A glutamate in an acidic loop of ribonuclease P protein component 2, from Sulfurisphaera tokodaii, faces three arginines of the antibody Fv designed against it.

Target sequence: MVIFSYRTRIIYIKKIKNKRDTRAKRYVIFDIISEDNFEIREIEEAVRNSVKELGGKIWLDLSNPKVIMIYNNRGIISTNRIGYKIIIASLPLIKKIKNKEVLLVPRRTTGSLKRAKRLIGIE

Starting design: VH: QVQLQQSGPRLVRPSQTLSLTCAISGDSVTSYNSRWSWIRQSPSRGLEWLGRTRYTFVWLNYYAVSVKSRITVNPDTSRNQFTLQLNSVTPEDTALYYCARMPANPHSTRYFDYWGQGTLVTVSS VL: QSALTQPASVSGSPGQSITISCTGTSSDIGKYDNVSWYQQHPDKAPKVLLYDVSKRPSGVSSRFSGSKSGNTASLTISGLQAEDQADYHCSSYADGKRDVFGGGTKLTVL

Backbone model:
């Protein structure tokens, strides 16, 4: 009984910890270096595909990256405390978008959307 | 209304460096939505793209294979202009030289929408 | 030596349609729809007529149309007019890094 109760408590604590970490927002700021400009949805699709290739569907679902804005060839990816590191690792692995060469360079991560907007030049 | 105003010498001797300037008004040489090119035109070869520069946190430069060993395109952000340098010229470099802008649209809209007035450069002894 | 091949000259009478071809390699034309056409009158800079093979900028007459098949792009001018007498240039944004031009076509309106 004690062993069963201890295992159940460890599983429950891990479940609660993952739920907290997925609700804790993180914003990854990145630069877009390319001969071409891209739409938000094109970059988001490429990021989601790179995360899936690196960490599988589980890490794609846990990180749930969304490109929320692009300004002056800088972008902001919304993710969470669990997922921001795989996003950072996944960005440089993207070599082409729409068959056009690109380099996506992670620069900063912050928990504040207001600070993220300031860092890309939107107030 | 973007305008491109060219300047530079009209006569250059063989083996010297051809240097032309393109001054930009109505846009910025550091615009993330613009590519800045040099194009020349001769009766024997028609229009010939020579090279370009574009700013996206670094200067991305590309040059035509035919001139890549001799060409440099230099931006000047303080004067809002860009220059062509072509080293070791020969009479075959005699041409009408244009600077031009190409928009960097997300949907591959790729044409030169603004052109300079042209500078006829003669390479002769 | 132009990267793209155009006929040196074409001619037509007022009201006719004419077509100017532009042929390149797969990497210059065939793989991408990045072909543009320019009209150039004497002593003037080229002016864009078409981009992305067939799209017209605002202010360009619908008499100008474009198409591409394989490695050949075509400009068609319908209802030919005297002011259409000019040089015509095709170009392509090849392989995402270079621009290439055709040798140009002189159109004579008879």
């Amino acid at each position: 009984m004690v062993i069963f109760s201890y295992r159940t408590r460890i599983i429950y604590i891990k479940k609660i910890k993952n739920k907290r970490d997925t609700r804790a927002k993180r914003y990854v700021i990145f630069d877009i270096i390319s001969e071409d400009n891209f739409e938000i949805r094109e970059i988001e699709e490429a990021v989601r595909n790179s995360v899936k290739e690196l960490g599988g569907k589980i890490w794609l679902d846990l990180s749930n990256p969304k490109v929320i804005m692009i300004y002056n060839n800088r972008g902001i990816i919304s993710t969470n405390r669990i997922g921001y590191k795989i996003i950072i690792a996944s960005l440089p692995l993207i070599k082409k978008i729409k068959n056009k060469e690109v380099l996506l360079v992670p620069r900063r991560t912050t928990g504040s959307l207001k600070r993220a907007k300031r860092l890309i030049g939107i107030e | 209304q973007v305008q491109l105003q060219q300047s530079g010498p009209r006569l250059v001797r063989p083996s010297q460096t051809l240097s032309l300037t393109c001054a930009i008004s109505g846009d910025s040489v550091t615009s993330y939505n613009s590519r800045w090119s040099w194009i020349r035109q001769s009766p024997s070869r028609g229009l010939e793209w020579l090279g370009r520069t574009r700013y996206t946190f670094v200067w991305l430069n590309y040059y035509a294979v035919s001139v890549k060993s001799r060409i440099t395109v230099n931006p000047d952000t303080s004067r809002n202009q860009f220059t062509l340098q072509l080293n070791s010229v020969t009479p075959e470099d005699t041409a009408l030289y244009y600077c031009a802008r190409m928009p960097a649209n997300p949907h591959s809209t790729r044409y030169f929408d603004y052109w300079g007035q042209g500078t006829l450069v003669t390479v002769s002894s | 030596q132009s990267a793209l091949t155009q006929p040196a000259s074409v001619s037509g009478s007022p009201g006719q349609s004419i077509t100017i071809s532009c042929t390149g390699t797969s990497s210059d034309i065939g793989k991408y729809d990045n072909v543009s056409w320019y009209q150039q009158h004497p002593d003037k800079a080229p002016k864009v007529l078409l981009y992305d093979v067939s799209k017209r900028p605002s202010g360009v007459s619908s008499r100008f149309s474009g198409s591409k098949s394989g490695n050949t792009a075509s400009l068609t001018i319908s209802g030919l007019q005297a002011e259409d007498q000019a040089d015509y240039h095709c170009s392509s944004y090849a392989d995402g890094k270079r621009d290439v031009f055709g040798g140009g076509t002189k159109l004579t309106v008879l």

That glutamate is E35, in a loop running from S34 to E39, with D31 to I33, N72 to R74, K100 and E101 nearby. Target residues carry no prefix, while H: and L: mark the binder's heavy and light chains, each numbered sequentially. Every structure and binding change here is computed by a model, not measured. Each candidate is compared with the parent sequence, the best design so far.

Is H:H107G a tighter or a looser binder than the starting design?

Prediction: Neither; modelled affinity is about the same. The CDR-H3 histidine rests against E39. Glycine gives up that contact, and the H:R110 salt bridge to D36 also goes, at no evident net cost.

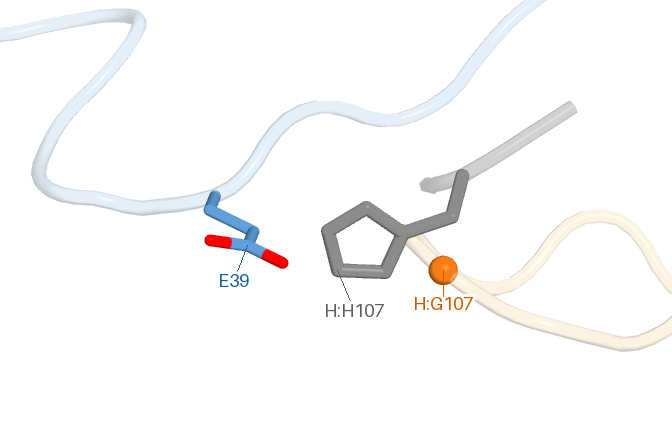
H:H107G beside target E39, with the old side chain gray, the new one orange and target residues blue. The close-ups each come from a single predicted structure, whose polar contacts are dashed; only those that persist from model to model count as bonds in the text.

How does H:R35Y alter recognition of the target?

Prediction: Recognition worsens greatly. The CDR-H1 arginine forms salt bridges with E35 and D36 and a hydrogen bond to the E35 backbone. The tyrosine variant cannot be placed reliably, so its contacts are unknown, but a rigid ring may fit poorly here.

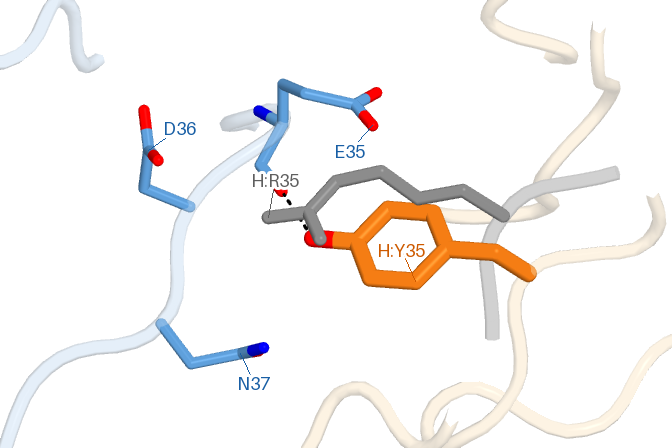
H:R35Y with target E35, D36 and N37.

If built, would L:Y93N beat the parent sequence?

Prediction: Probably not; they would be even. The CDR-L3 tyrosine only grazes E35 and D36, and asparagine only grazes K100. The L:A94 backbone gains a hydrogen bond to K100 while H:R54 loses one to the E35 backbone, plausibly an even trade.

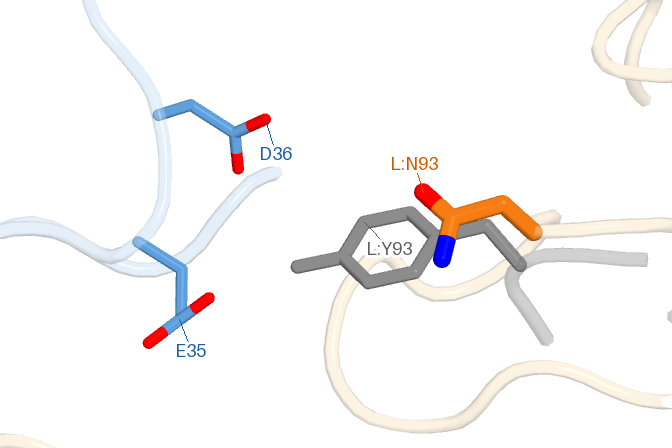
L:Y93N with target E35 and D36.

Does H:S108Q/H:R110F bind more tightly or more loosely?

Prediction: Neither; expected affinity holds. In CDR-H3, H:108 makes no lasting contact either way, while phenylalanine at H:110 removes both a salt bridge to D36 and a like charge near K100. L:K97 switches its salt bridge from E101 to D36, which may compensate.

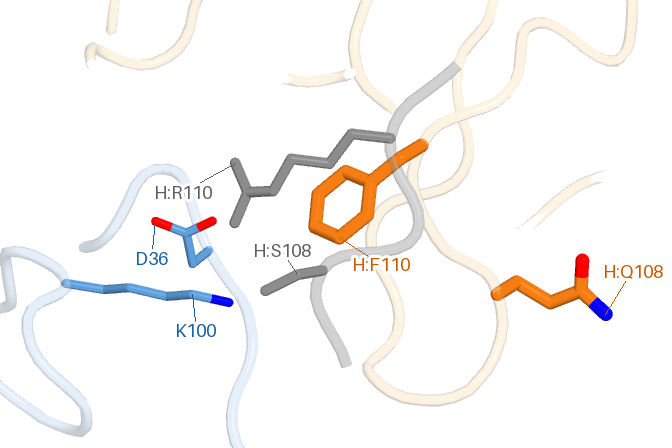
H:S108Q/H:R110F with target D36 and K100.

What does H:R35N do to recognition?

Prediction: Recognition is essentially unchanged. Asparagine replaces the arginine's salt bridges with a hydrogen bond to E35. Elsewhere, H:Y32 gains a hydrogen bond to N73 and L:K97 loses its bridge to E101. Positive charge thus seems dispensable at H:35, which points to shape as the trouble with tyrosine.

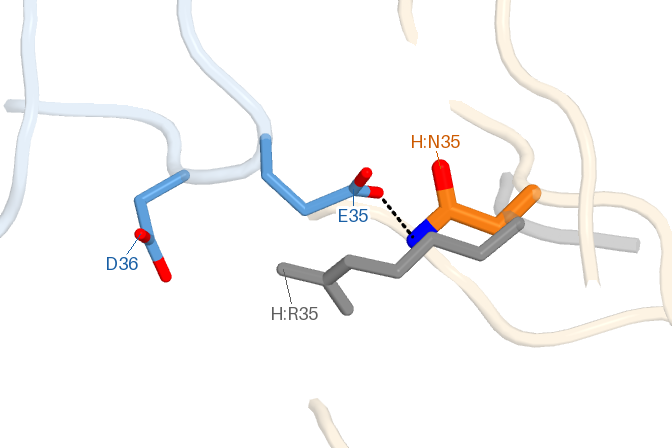
H:R35N with target E35 and D36.

Would H:T56S outdo the parent sequence?

Prediction: Most likely, yes. In CDR-H2, threonine merely brushes I32, I33, S34 and N73. Serine hydrogen bonds to N73 and the backbones of I32 and S34, and neighbouring H:F57 settles against I32. Removing the methyl probably lets the hydroxyl approach the end of the target's strand. This candidate becomes the parent sequence.

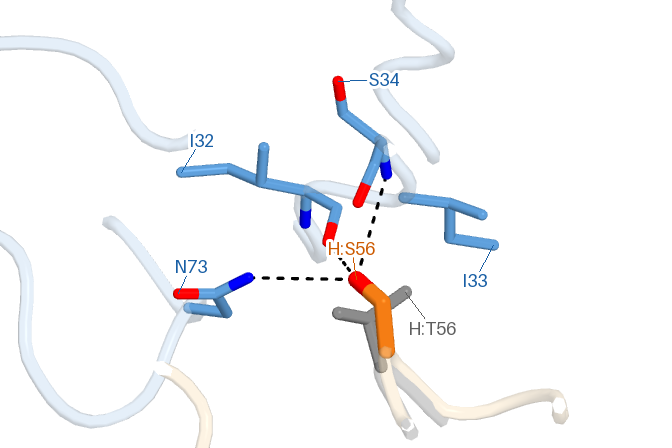
H:T56S with target I32, I33, S34 and N73.

Is H:Y32T/H:H107Y a tighter or a looser binder?

Prediction: Neither; computed affinity roughly matches the parent's. Threonine in CDR-H1 keeps the packing against N72 and N73, along with the hydrogen bond to N37, which uses the binder's backbone and needs no ring. Tyrosine at H:107 loses the packing and hydrogen bond that histidine makes with E39 in this parent.

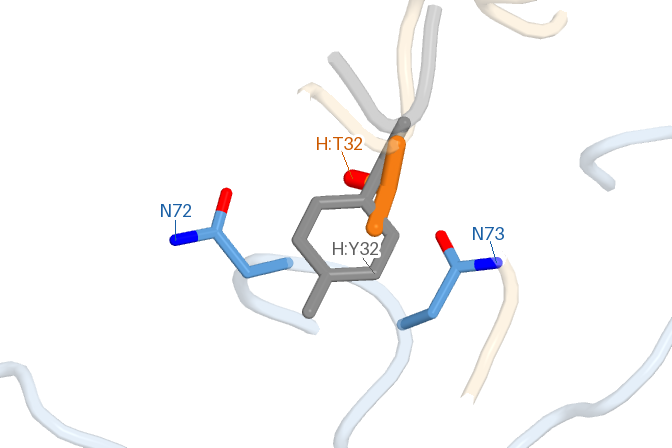
H:Y32T with target N72 and N73.

How does H:H107Y alone affect recognition?

Prediction: Recognition stays about the same. Tyrosine lies against E39 without the histidine's hydrogen bond, suggesting that this bond contributes little.

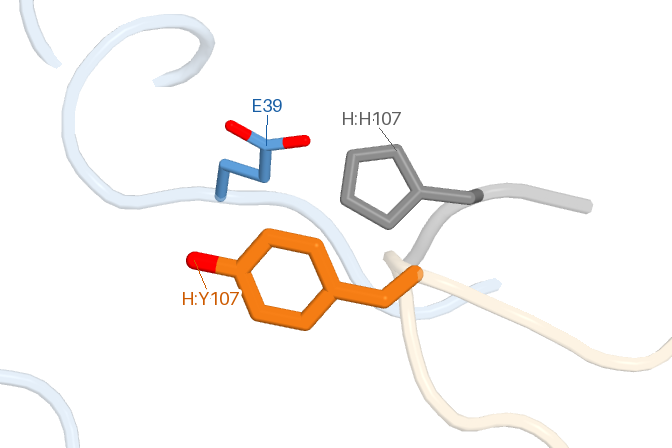
H:H107Y with target E39.

Would H:H107G, now alongside H:S56, beat the parent sequence?

Prediction: Most likely, yes, and it is carried forward. The hydrogen bond and packing with E39 dwindle to a glancing contact, which does not explain the gain. Glycine may let CDR-H3 relax. The same mutation was neutral in the starting design, so its value appears to depend on context.

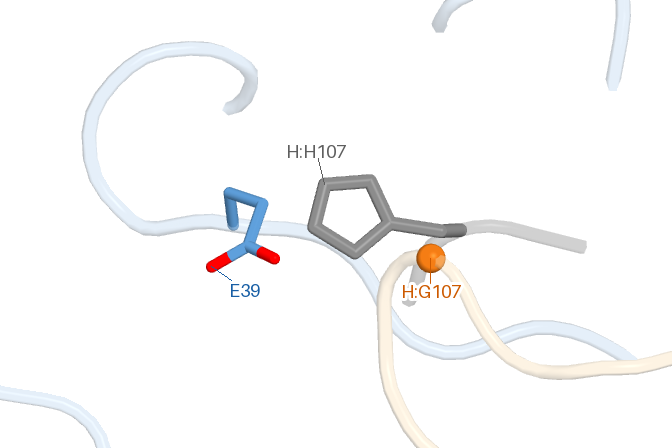
H:H107G with target E39.

Does H:Y32F tighten or loosen binding?

Prediction: Modelled binding tightens, and the mutation is kept. Both rings lie against N72 and N73, and the backbone hydrogen bond to N37 persists. The contacts show no cause, though shedding a hydroxyl with no target partner could make the ring easier to bury.

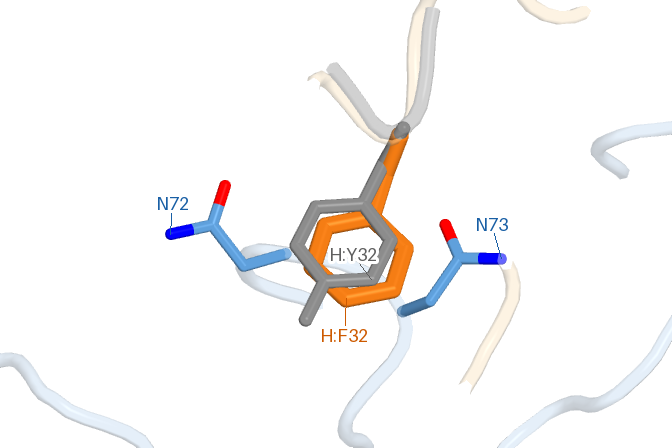
H:Y32F with target N72 and N73.

How does H:F32S/H:L60Y alter recognition?

Prediction: Recognition worsens sharply. In the parent, H:F32 covers N72 and N73, and H:L60 in CDR-H2 meets S34 and E35. The candidate yields no trustworthy arrangement of the complex. Lost packing at H:32 or crowding at H:60 could be responsible, and the pair cannot tell us which.

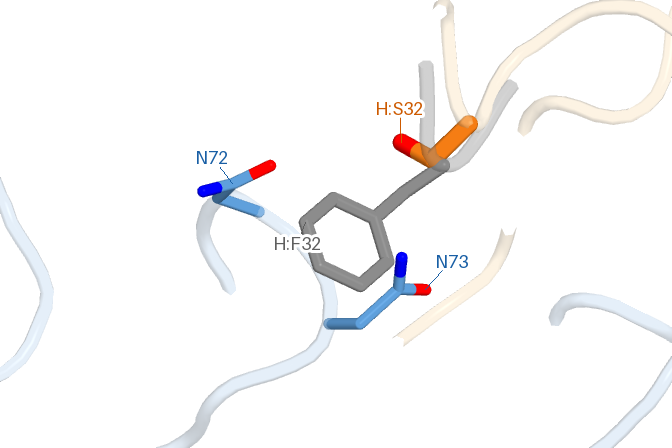
H:F32S with target N72 and N73.

If built, would H:R35F/L:P57A beat the parent sequence?

Prediction: Probably not; it would fall far short. Phenylalanine rests on E35 but offers none of arginine's polar bonds, and H:R54 loses its hydrogen bond to the E35 backbone. L:57, in CDR-L2, has no stable target contact either way. Suspicion falls on the ring, as with H:R35Y, although neither mutation is tested alone.

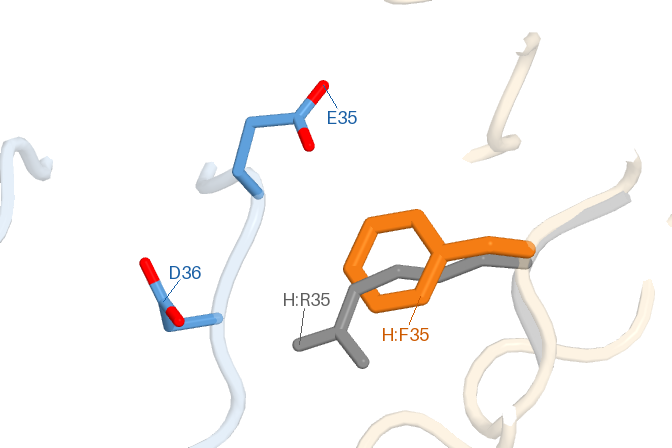
H:R35F with target E35 and D36.

Is H:R35K/H:R110Y a tighter or a looser binder?

Prediction: It is expected to be looser. Lysine keeps the salt bridge and backbone hydrogen bond with E35, but both mutated positions lose their bridges to D36. Tyrosine hydrogen bonds to D36 and K100, and L:K97 leaves E101 for D36. This rearrangement may serve the acidic loop less well, but the blame cannot be assigned to one mutation.

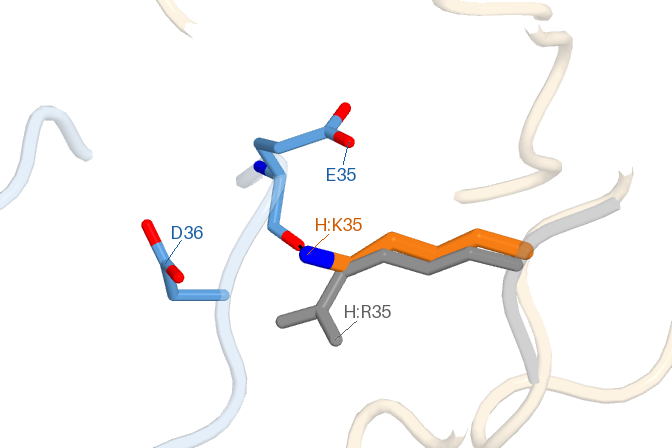
H:R35K with target E35 and D36.

What does H:F57Y/H:R110Y do to recognition?

Prediction: Recognition improves slightly, and both mutations join the parent sequence. H:Y57 still lies against D31, N73 and R74, trading packing with I32 and I33 for a hydrogen bond to the N72 backbone. H:Y110 replaces the D36 salt bridge with hydrogen bonds to D36 and K100. A neutral hydroxyl can suit both an acid and an amine, though either mutation might supply the gain.

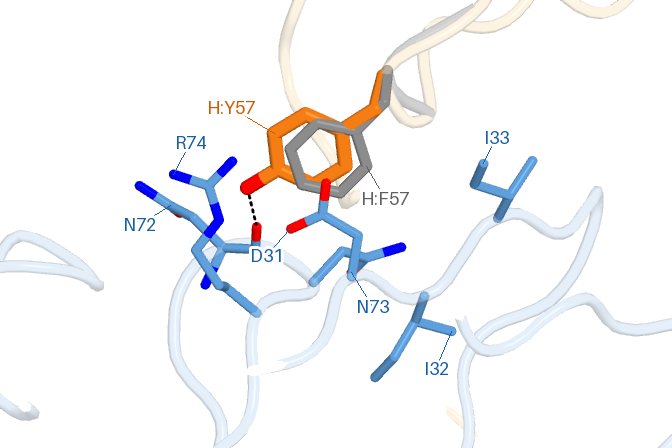
H:F57Y with target D31, I32, I33, N72, N73 and R74.

Would H:S56V outdo the parent sequence?

Prediction: Probably not; it would trail by a wide margin. Valine touches I33 and N73 but cannot reproduce serine's hydrogen bonds to I32, S34 and N73. H:N33, H:R54 and H:Y110 lose hydrogen bonds too. Taken with threonine, this suggests that the position needs a hydroxyl on a small, unbranched side chain.

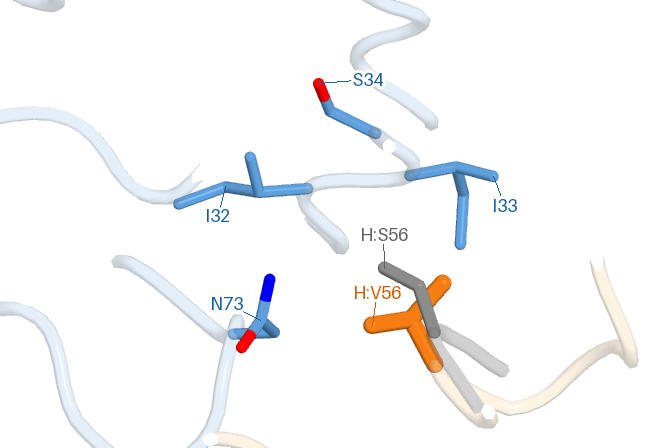
H:S56V with target I32, I33, S34 and N73.

Does H:L60K bind more tightly or more loosely?

Prediction: Modelled binding is much looser. Leucine sits against S34, whereas the lysine variant gives no dependable structure to inspect. Despite the acids nearby, this spot may need a compact nonpolar group, since partly burying a charge is costly.

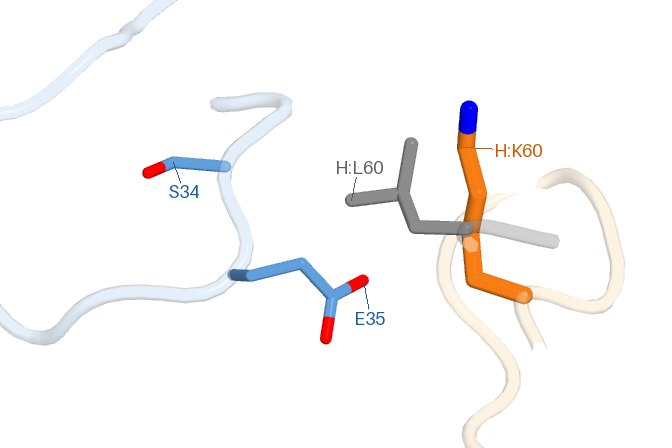
H:L60K with target S34 and E35.

How does the reversion H:Y110R alter recognition?

Prediction: Recognition is about unchanged. Arginine gives up the hydrogen bonds to D36 and K100 and only skims E35 and D36, while H:R52, H:Y57 and H:V58 gain packing. This hints that H:Y57 mattered more in the earlier pair, though that gain was too small to divide confidently.

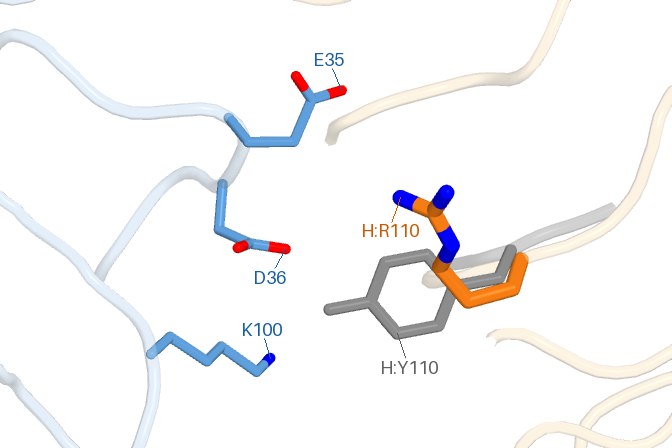
H:Y110R with target E35, D36 and K100.

If built, would H:Y110R/L:G96D beat the parent sequence?

Prediction: Probably not; they would be even. Here arginine exchanges tyrosine's hydrogen bonds for a salt bridge to D36, perhaps offset by repulsion from K100. Neither glycine nor aspartate at L:96, in CDR-L3, holds a target contact. The parent sequence stands.

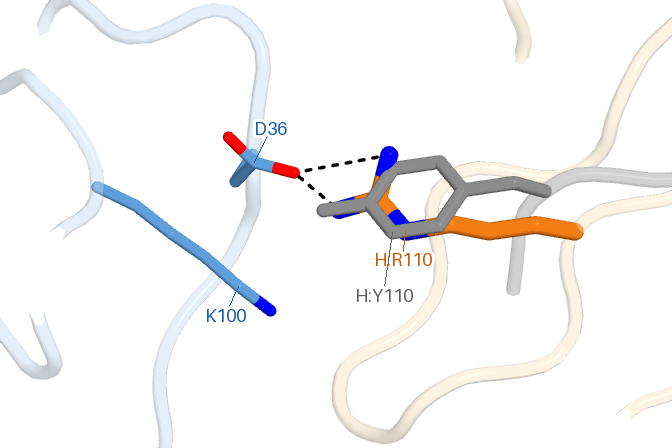
H:Y110R with target D36 and K100.

The best design overall carries H:Y32F/H:T56S/H:F57Y/H:H107G/H:R110Y and is predicted to bind far better than the start.

Final design: VH: QVQLQQSGPRLVRPSQTLSLTCAISGDSVTSFNSRWSWIRQSPSRGLEWLGRTRYSYVWLNYYAVSVKSRITVNPDTSRNQFTLQLNSVTPEDTALYYCARMPANPGSTYYFDYWGQGTLVTVSS VL: QSALTQPASVSGSPGQSITISCTGTSSDIGKYDNVSWYQQHPDKAPKVLLYDVSKRPSGVSSRFSGSKSGNTASLTISGLQAEDQADYHCSSYADGKRDVFGGGTKLTVL

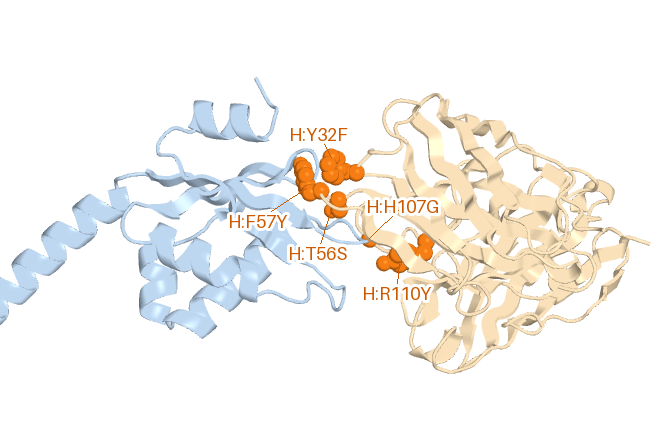
The final complex, with the target pale blue, the binder pale orange and side chains that differ from the start as orange spheres.

The predictions favor a binder whose heavy chain surrounds the acidic loop with polar partners: H:R35, H:R52 and H:R54 around E35, and H:N33, H:R54 and the backbones of H:32 and H:A104 at N37. H:Y62 and H:P106 add packing, though neither was varied. At H:35, arginine or asparagine serves. In CDR-H2, the predictions favor serine at H:56 to reach the target backbone, an aromatic ring at H:57 and leucine at H:60. Phenylalanine is preferred at H:32, as is glycine at H:107 once H:S56 is present, while H:110 accepts arginine or an aromatic residue.

They argue against rings at H:35, branched side chains at H:56 and lysine at H:60. Lysine at H:35, serine at H:32 and tyrosine at H:60 also deserve caution, although each appeared only in a pair. Acidic as this site is, predicted binding seems to depend more on close fit and well-placed hydrogen bonds than on added positive charge.